Sequential edits to a helical minibinder against a helix-hairpin-helix domain-containing protein

The target is a helix-hairpin-helix domain-containing protein from Chryseomicrobium, and its binding site poses a mixed chemical problem. One part is a strand surface where I32 and I44 offer greasy contact beside the acids E34 and E46. Another is a helical region crowded with acids (E140, D141, E144, D150, E154) but also holding M153 and L157. A binder must answer the negative charge and still bury some hydrophobic surface. No measured affinities stand behind what follows: structures and rankings alike are computed, and every statement about binding is a prediction.

Target sequence: MMTSSPPPLEIAANPTPIETVDVPVEVPTTVIVEIKGAVIKPGIYELPSGSRLFELIEKAGGLLPESDDLQINQASLLTDEQSVYIPVEGETVPANSTESEFININTADANLLQTLPGIGPAKAAAIIAFREKTPFTTPEDLNEVDGIGDKTMEQLLTLISVK

The starting minibinder has 90 residues and meets the site mainly through helix 4, with help from helices 1 and 3. Each round edits the best design so far, called the baseline.

Starting design: SRIRKIIKLIRLIIRLTILYRRLIELVQRGSPEWYEYMKRRLEKMESNSIINILREAVRKYRNNPRILVRLIRRYIRWLRRKLRKMLRSQ

Modelled complex:
Amino acid sequence: MMTSSPPPLEIAANPTPIETVDVPVEVPTTVIVEIKGAVIKPGIYELPSGSRLFELIEKAGGLLPESDDLQINQASLLTDEQSVYIPVEGETVPANSTESEFININTADANLLQTLPGIGPAKAAAIIAFREKTPFTTPEDLNEVDGIGDKTMEQLLTLISVK
Amino acid sequence: SRIRKIIKLIRLIIRLTILYRRLIELVQRGSPEWYEYMKRRLEKMESNSIINILREAVRKYRNNPRILVRLIRRYIRWLRRKLRKMLRSQ
């Protein structure tokens, strides 16, 4: 007859995926960047982390003849969520073009921070104190501030920026 | 159970990652089909607070899907951070 010694070792021999592999550890292997202005193919691009602006320009088909490449540092490193504007000759490069509908958590004062859902005076003060010590580099870093739990963070990710 | 929560989180991350990759492709091509694609896909996913937020975001950013790409990527990274914390603490 069947001797059903439960085979827990056979279960261990097929470990659950969670023990052998974290969720794909794509330690930041890519950045997503936007390029606008005097390029052949403006748009959004995903590139390897550590890519430089000239690589983005190549993916975008190259600069238009009227571009002012003297205003841009093509060797500069790309950062995630970066928006790059390529000017035409004689044009002044606009500083950060508009994420105006997002609240910048590195620069917003306490009153502006309190307009965020779940952020009262105490949490706004905690955010400011945190960023004075360690500026936020990604929006999800806000979750590290005391008093900002997962439920609040879910809403905040659509409302904030770091740049 | 804790293991069930981990499995659900992994599934959500995988599904959002697939959705994210397809959205980038559609947005890159300038394809207007991205909007109906995102609506259909999100409607078929099991509802939770993040999925409901993303359903609203699809409509809100109909004219600027690049923002939607950024938002989905933020959720994927945040969820991965959360998963790592859950695995590490036990």

The first round makes I53Y+R70N+W78L. In the baseline, I53 on helix 3 rests against the target's E154. On helix 4, R70 forms salt bridges with E34 and E99, while W78 covers E140, N143, D150, M153, E154 and L157 and hydrogen-bonds to N143. The triple variant ranks far worse, and the baseline stands. The model finds no reliable placement for it, so no new contacts can be read. Losing the charge at 70 and the aromatic ring at 78 may both matter, but the round cannot separate them.

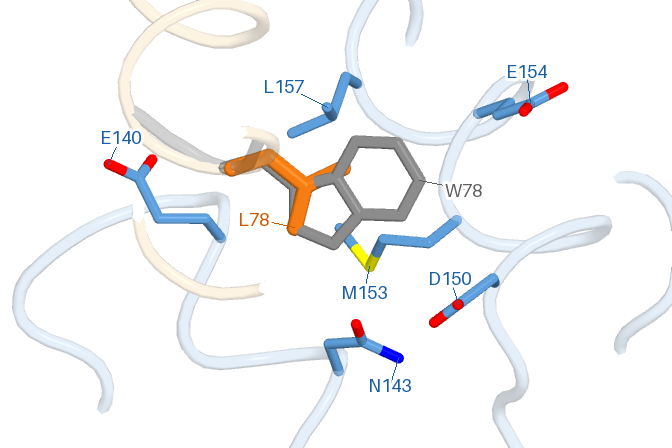
Close-up of W78L laid onto the earlier design's pose, with the old side chain gray, the new one orange and the target's E140, N143, D150, M153, E154 and L157 in blue. Each close-up shows one of several predicted models, with close polar atoms joined by dashes; the description keeps to bonds found in a majority of the models.

The second round combines I50V+L71P+W78F. I50 on helix 3 leans on the target's E154, L71 on helix 4 touches T158, and W78 has the broad contacts just described. Predicted binding is greatly reduced and the baseline is kept. Again the binder has no dependable modelled position. Proline disrupts helices, so L71P is a reasonable suspect, though the three edits are not tested apart here.

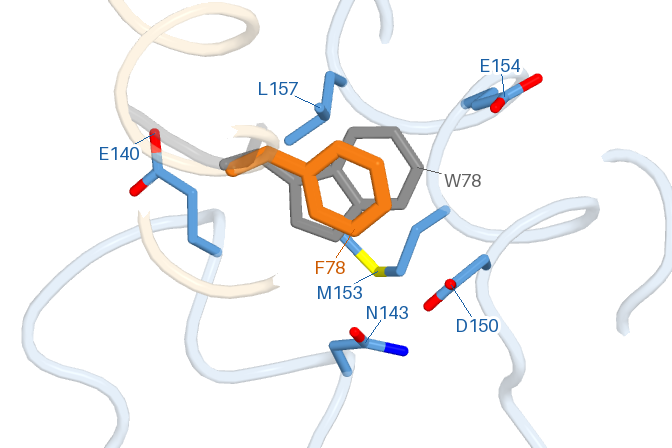
Close-up of W78F, with the target's E140, N143, D150, M153, E154 and L157 drawn.

Next comes E43G+Y61F+I67A. E43 on helix 2 has no lasting contact with the target; Y61 on helix 3 only grazes E101, F102 and T158; I67 on helix 4 sits against F102. The variant scores far below the baseline, which remains in place. None of the three new residues holds a target contact, although the binder's R77 now reaches T138. The smaller alanine probably gives up hydrophobic contact with F102, but its share of the loss is unknown.

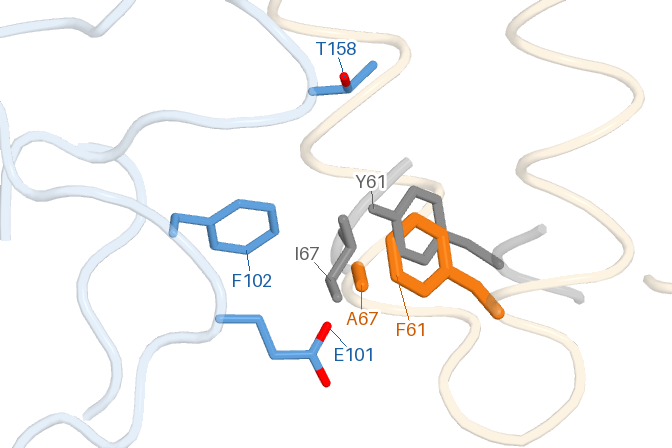
Close-up of Y61F and I67A, with the target's E101, F102 and T158 drawn.

The following round tries R70H+L71Q+R81N, all on helix 4. R70 pairs with the target's E34 and E99, L71 touches T158, and R81 forms salt bridges with D141 and E144 and hydrogen-bonds to the backbone of E140. The modelled interaction becomes much weaker, so nothing is carried forward. The placement is too uncertain to show replacement contacts. Less positive charge opposite so many acids is a likely contributor, with L71Q confounding the reading.

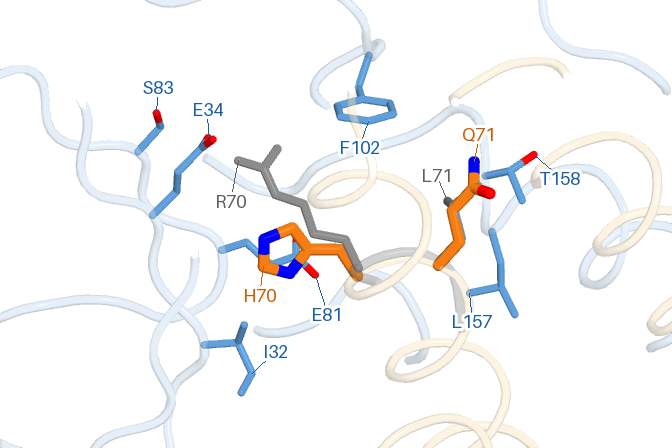
Close-up of R70H and L71Q, with the target's I32, E34, E81, S83, F102, L157 and T158 drawn.

The fifth round makes R21E+N64Q+K85R. R21 on helix 1 forms a salt bridge with the target's E46, N64 lies in a loop away from the target, and K85 near the end of helix 4 pairs with E144. This design ranks better and becomes the new baseline, carrying all three edits. E21 and Q64 make no lasting target contact, R85 pairs with D150 instead of E144, and the binder's R73 picks up a salt bridge with E46. Position 85 keeps its positive charge near acids, which probably suits the site, but the gain belongs to the trio.

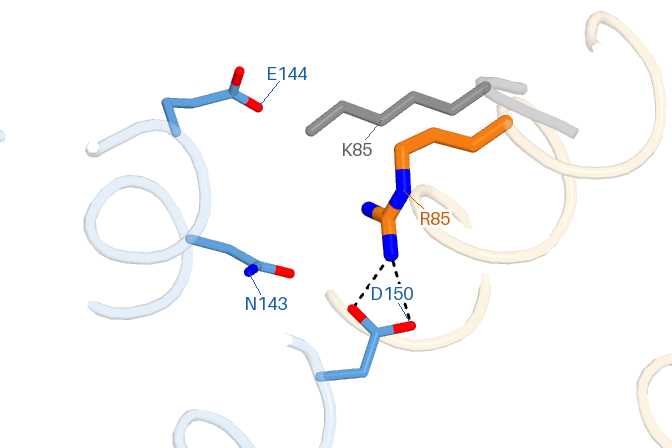
Close-up of K85R, with the target's N143, E144 and D150 drawn.

A single edit follows, Q28R. On helix 1, Q28 hydrogen-bonds to the backbone of the target's I44. Predicted binding is essentially unchanged, and the baseline keeps Q28. R28 retains only a light touch on I44 and Y45, which suggests that the original hydrogen bond adds little to the ranking.

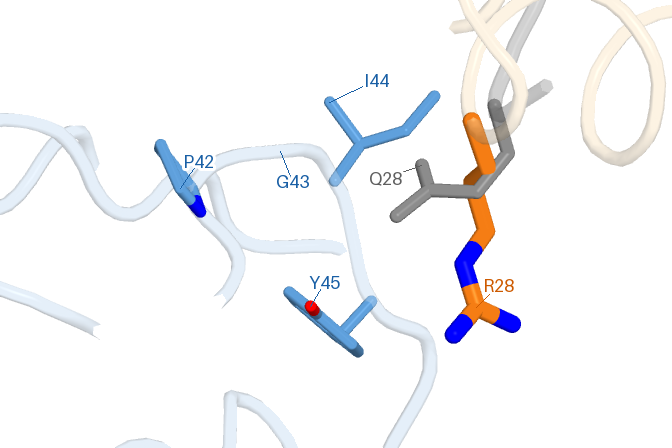
Close-up of Q28R, with the target's P42, G43, I44 and Y45 drawn.

Round seven changes helix 4 at three places, R66L+R77K+R80V. R66 lies over the target's E34, G43 and I44 and pairs with E34; R77 forms salt bridges with D80 and E140 and also meets T138; R80 has no lasting contact. The variant scores about level with the baseline, which is retained. L66 still covers E34 and I44 without the salt bridge, K77 keeps both of its acidic partners, and V80 reaches V25, while R73 loses its link to E46. Lysine's positive charge plausibly explains why position 77 holds its partners.

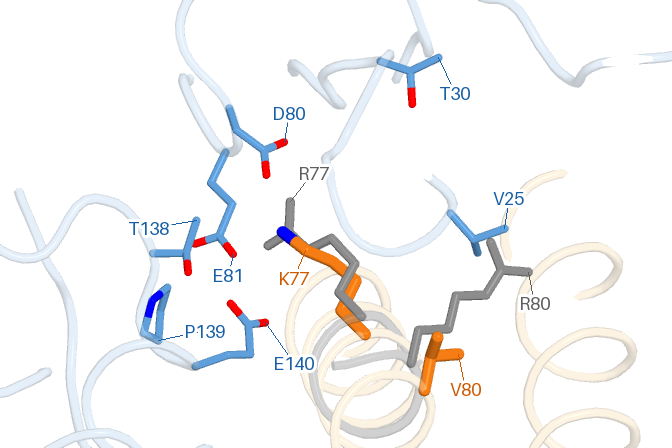
Close-up of R77K and R80V, with the target's V25, T30, D80, E81, T138, P139 and E140 drawn.

Then S49Y+Y75T+R84H is tried. S49 on helix 3 hydrogen-bonds to the target's E154. Y75 on helix 4 hydrogen-bonds to the backbone of E154 and covers E154, L157 and T158, while R84 only brushes V25. The variant ranks worse and is dropped. Y49 now lies against E154 and Q155, and I53 gains T158, but T75 keeps only a faint contact with L157 and R81 loses its hydrogen bond to T138. The small threonine probably cannot replace the tyrosine's contact surface, though the edits were made together.

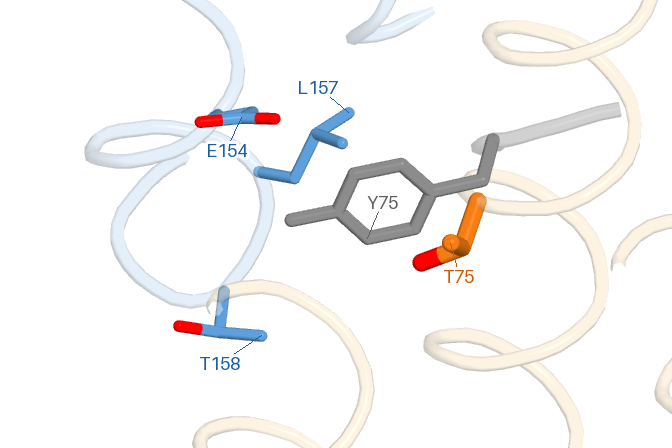
Close-up of Y75T, with the target's E154, L157 and T158 drawn.

R74N is tested alone. On helix 4, R74 forms a salt bridge with the target's E81, rests on P139 and L157, and hydrogen-bonds to the backbone of L157 and I160. The modelled interaction is about as strong as before, so the baseline does not change. N74 keeps only P139, the binder settles in a somewhat different position, and contacts made by Q28 and R66 are lost too. The contact list does not explain why the ranking holds.

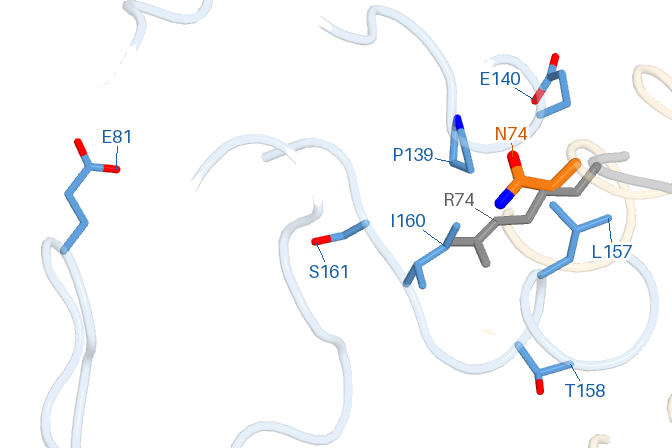
Close-up of R74N, with the target's E81, P139, E140, L157, T158, I160 and S161 drawn.

The next single edit is I76V, on helix 4 at a position without target contact. Predicted binding stays about the same, and I76 is retained. V76 also touches nothing on the target, though R73 loses its salt bridge with E46. Isoleucine and valine are both greasy and similar in size, so a small effect is unsurprising.

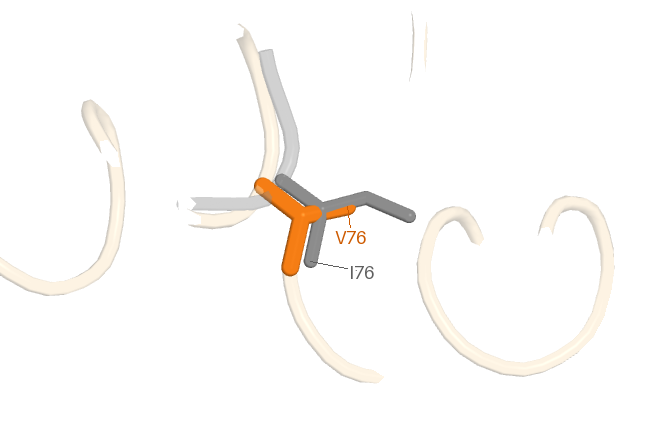
Close-up of I76V, with no target residue close enough to be drawn.

L87M sits near the end of helix 4, where L87 rests on the target's V21 and V23. It scores level with the baseline, which is left as it was. M87 keeps only a loose contact with V23. Both side chains are hydrophobic, and this edge contact appears to carry little weight.

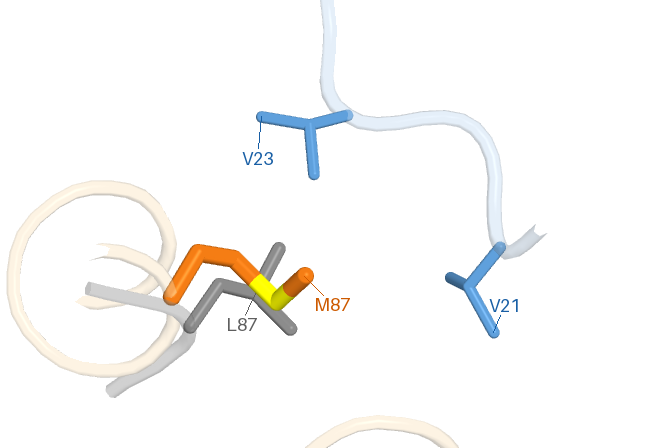
Close-up of L87M, with the target's V21 and V23 drawn.

Q28R returns in company, as Q28R+N48D+I50V. Q28 hydrogen-bonds to the backbone of the target's I44, N48 is a loop residue without target contact, and I50 rests on E154. The ranking is again much the same, and none of the edits is carried forward. R28 makes the same backbone hydrogen bond this time, D48 stays clear of the target, and V50 still meets E154. Valine, only slightly smaller than isoleucine, seems able to fill the same role.

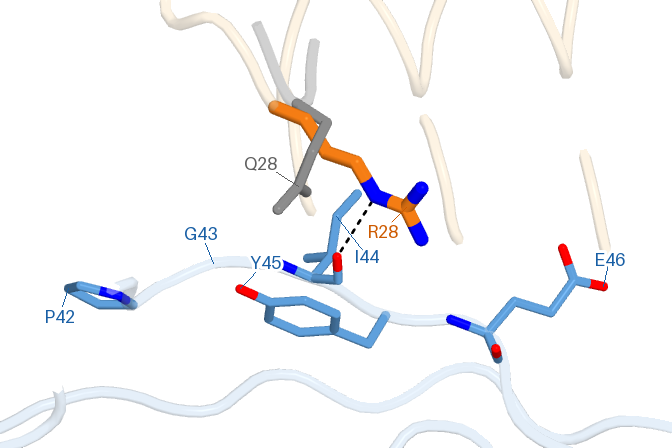
Close-up of Q28R, with the target's P42, G43, I44, Y45 and E46 drawn.

The thirteenth round removes basic residues from helix 4 with R73I+R77D+K82H. R73 hydrogen-bonds to the target's T30, lies on V31 and I32, and pairs with E46 and D80. R77 pairs with D80 and E140, and K82 lies against D150. The variant ranks far worse, leaving the baseline intact. Its placement is not trustworthy enough to list contacts. An acid at 77 would probably be repelled by D80 and E140, but all three edits could contribute.

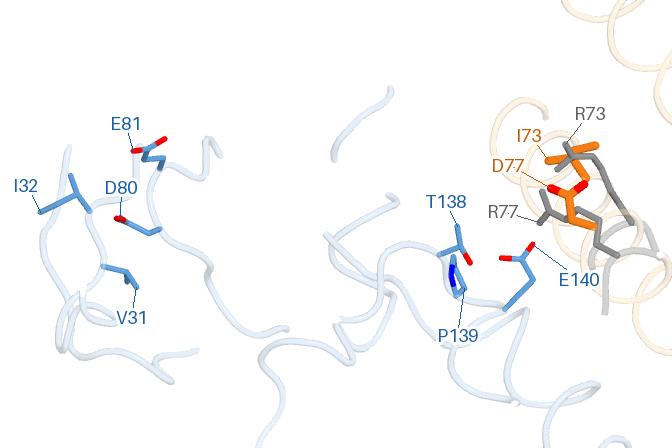
Close-up of R73I and R77D, with the target's V31, I32, D80, E81, T138, P139 and E140 drawn.

Position 74 is revisited with R74Y. As before, R74 links the target's E81, P139, L157 and I160. Predicted binding is sharply reduced, and R74 remains. No confident interface is modelled. Because the uncharged N74 was tolerated, loss of charge alone is an unlikely cause; the bulky aromatic ring may simply fit poorly.

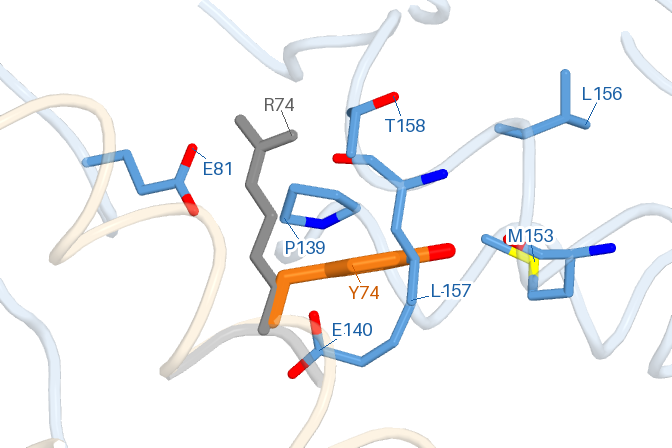
Close-up of R74Y laid onto the earlier design's pose, with the target's E81, P139, E140, M153, L156, L157 and T158 drawn.

R77H is a single edit to the arginine that pairs with the target's D80 and E140 and touches T138. It neither gains nor loses appreciably in the ranking, so the baseline continues with R77. H77 lies against P28 and E140 but forms neither salt bridge. Those two charge pairs therefore seem dispensable in the prediction, at least when histidine takes their place.

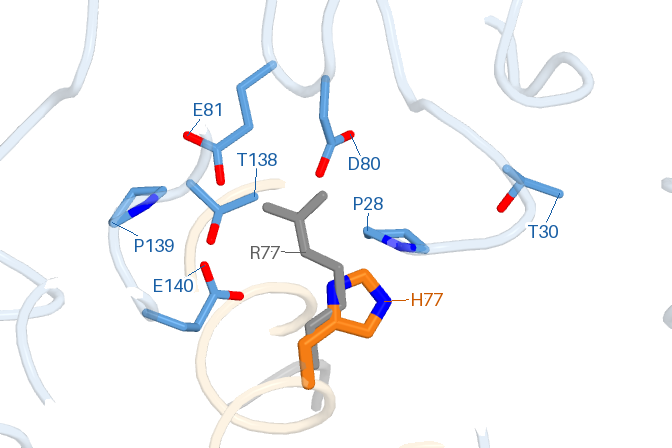
Close-up of R77H, with the target's P28, T30, D80, E81, T138, P139 and E140 drawn.

The next round makes I50M+R70F+L71K. I50 touches the target's E154, R70 now rests on E81, and L71 meets T158. The variant scores far below the baseline and is discarded. Yet M50 keeps E154, F70 reaches I32, E81 and F102, and K71 adds hydrogen bonds to T158. The binder also moves, costing R66 its contact with G43 and W78 its contact with N143. The local contacts do not account for so large a drop.

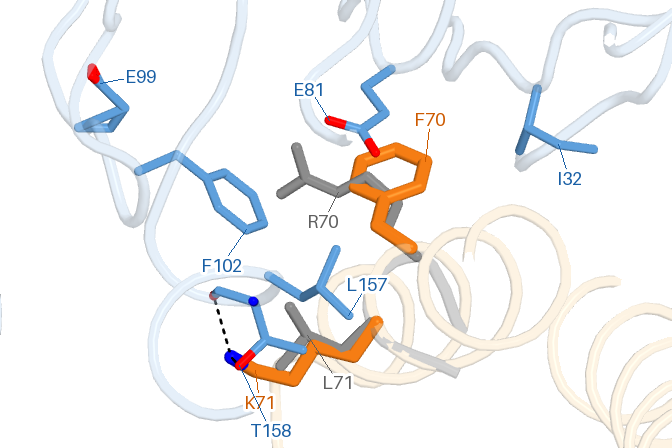
Close-up of R70F and L71K, with the target's I32, E81, E99, F102, L157 and T158 drawn.

L83Y changes a helix 4 leucine that rests on the target's V23. Predicted binding is about unchanged, and L83 stays in the baseline. Y83 has no lasting target contact, while the binder's V27 gains one with I44. The lost contact with V23 is apparently a minor one.

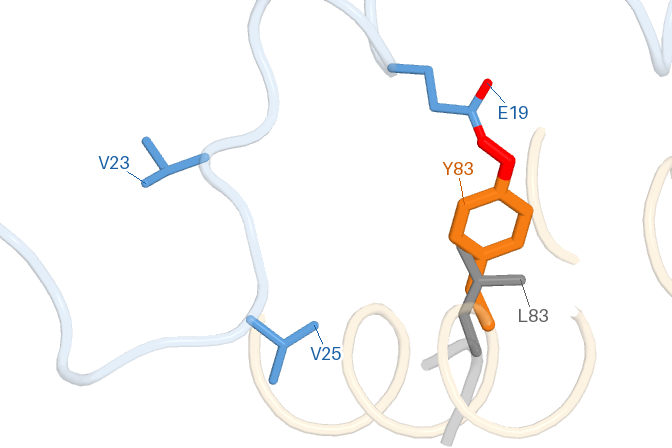
Close-up of L83Y, with the target's E19, V23 and V25 drawn.

W78F now appears alone. W78 spans the target's E140, N143, D150, M153, E154 and L157 and hydrogen-bonds to N143. The variant ranks better and becomes the baseline. F78 keeps D150, M153, E154 and L157 but gives up E140 and N143. A smaller aromatic ring that retains the contacts with M153 and L157 may suit this surface better than the larger indole.

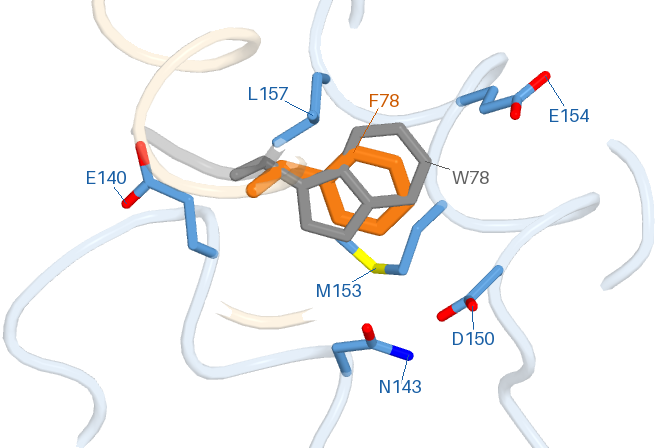
Close-up of W78F, with the target's E140, N143, D150, M153, E154 and L157 drawn.

That variant is the overall best. It carries R21E, N64Q, K85R and W78F, and ranks better than the starting design, with a confidently predicted interface.

Final design: SRIRKIIKLIRLIIRLTILYERLIELVQRGSPEWYEYMKRRLEKMESNSIINILREAVRKYRNQPRILVRLIRRYIRFLRRKLRRMLRSQ

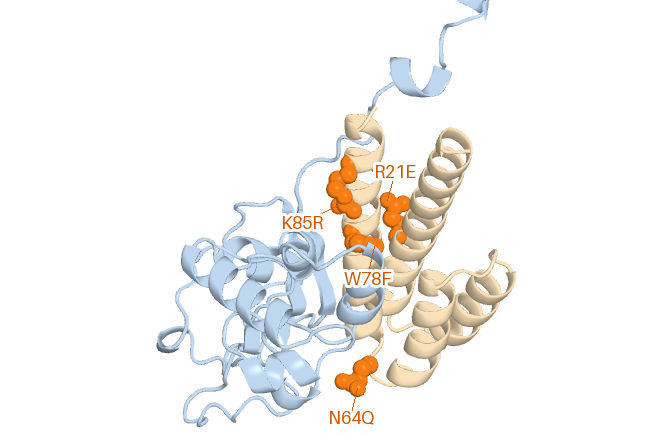
The whole final complex, with the target pale blue, the binder pale orange and the side chains that differ from the start shown as orange spheres.

The predictions favor a binder whose helix 4 combines positive charge with a few well-placed hydrophobic or aromatic side chains. Position 78 is the clearest case: phenylalanine is preferred to tryptophan against the target's M153 and L157, while leucine was tried only in a failing combination. Position 74 accepts arginine or asparagine but not tyrosine, so a bulky ring is best avoided there. At 77, arginine, lysine and histidine all rank alike; aspartate appears only in a failing trio, but an acid facing D80 and E140 is a poor bet. Keeping basic residues at 73 and 81 is prudent, since each was replaced only in groups that ranked far worse, and arginine at 85 belongs to an improved trio.

Other lessons are less certain. Every change at 70 and 71 came within a group that ranked far worse, which argues for keeping R70 and L71 without proving either essential. Y75 and I67 deserve similar caution. Position 50 tolerates valine, 66 tolerates leucine within a neutral group, and 28 accepts glutamine or arginine. The edits at 76, 83 and 87 change little. Contact counts alone are an unreliable guide: N74 loses many contacts without a drop in rank, whereas the group with F70 and K71 gains some and falls far behind.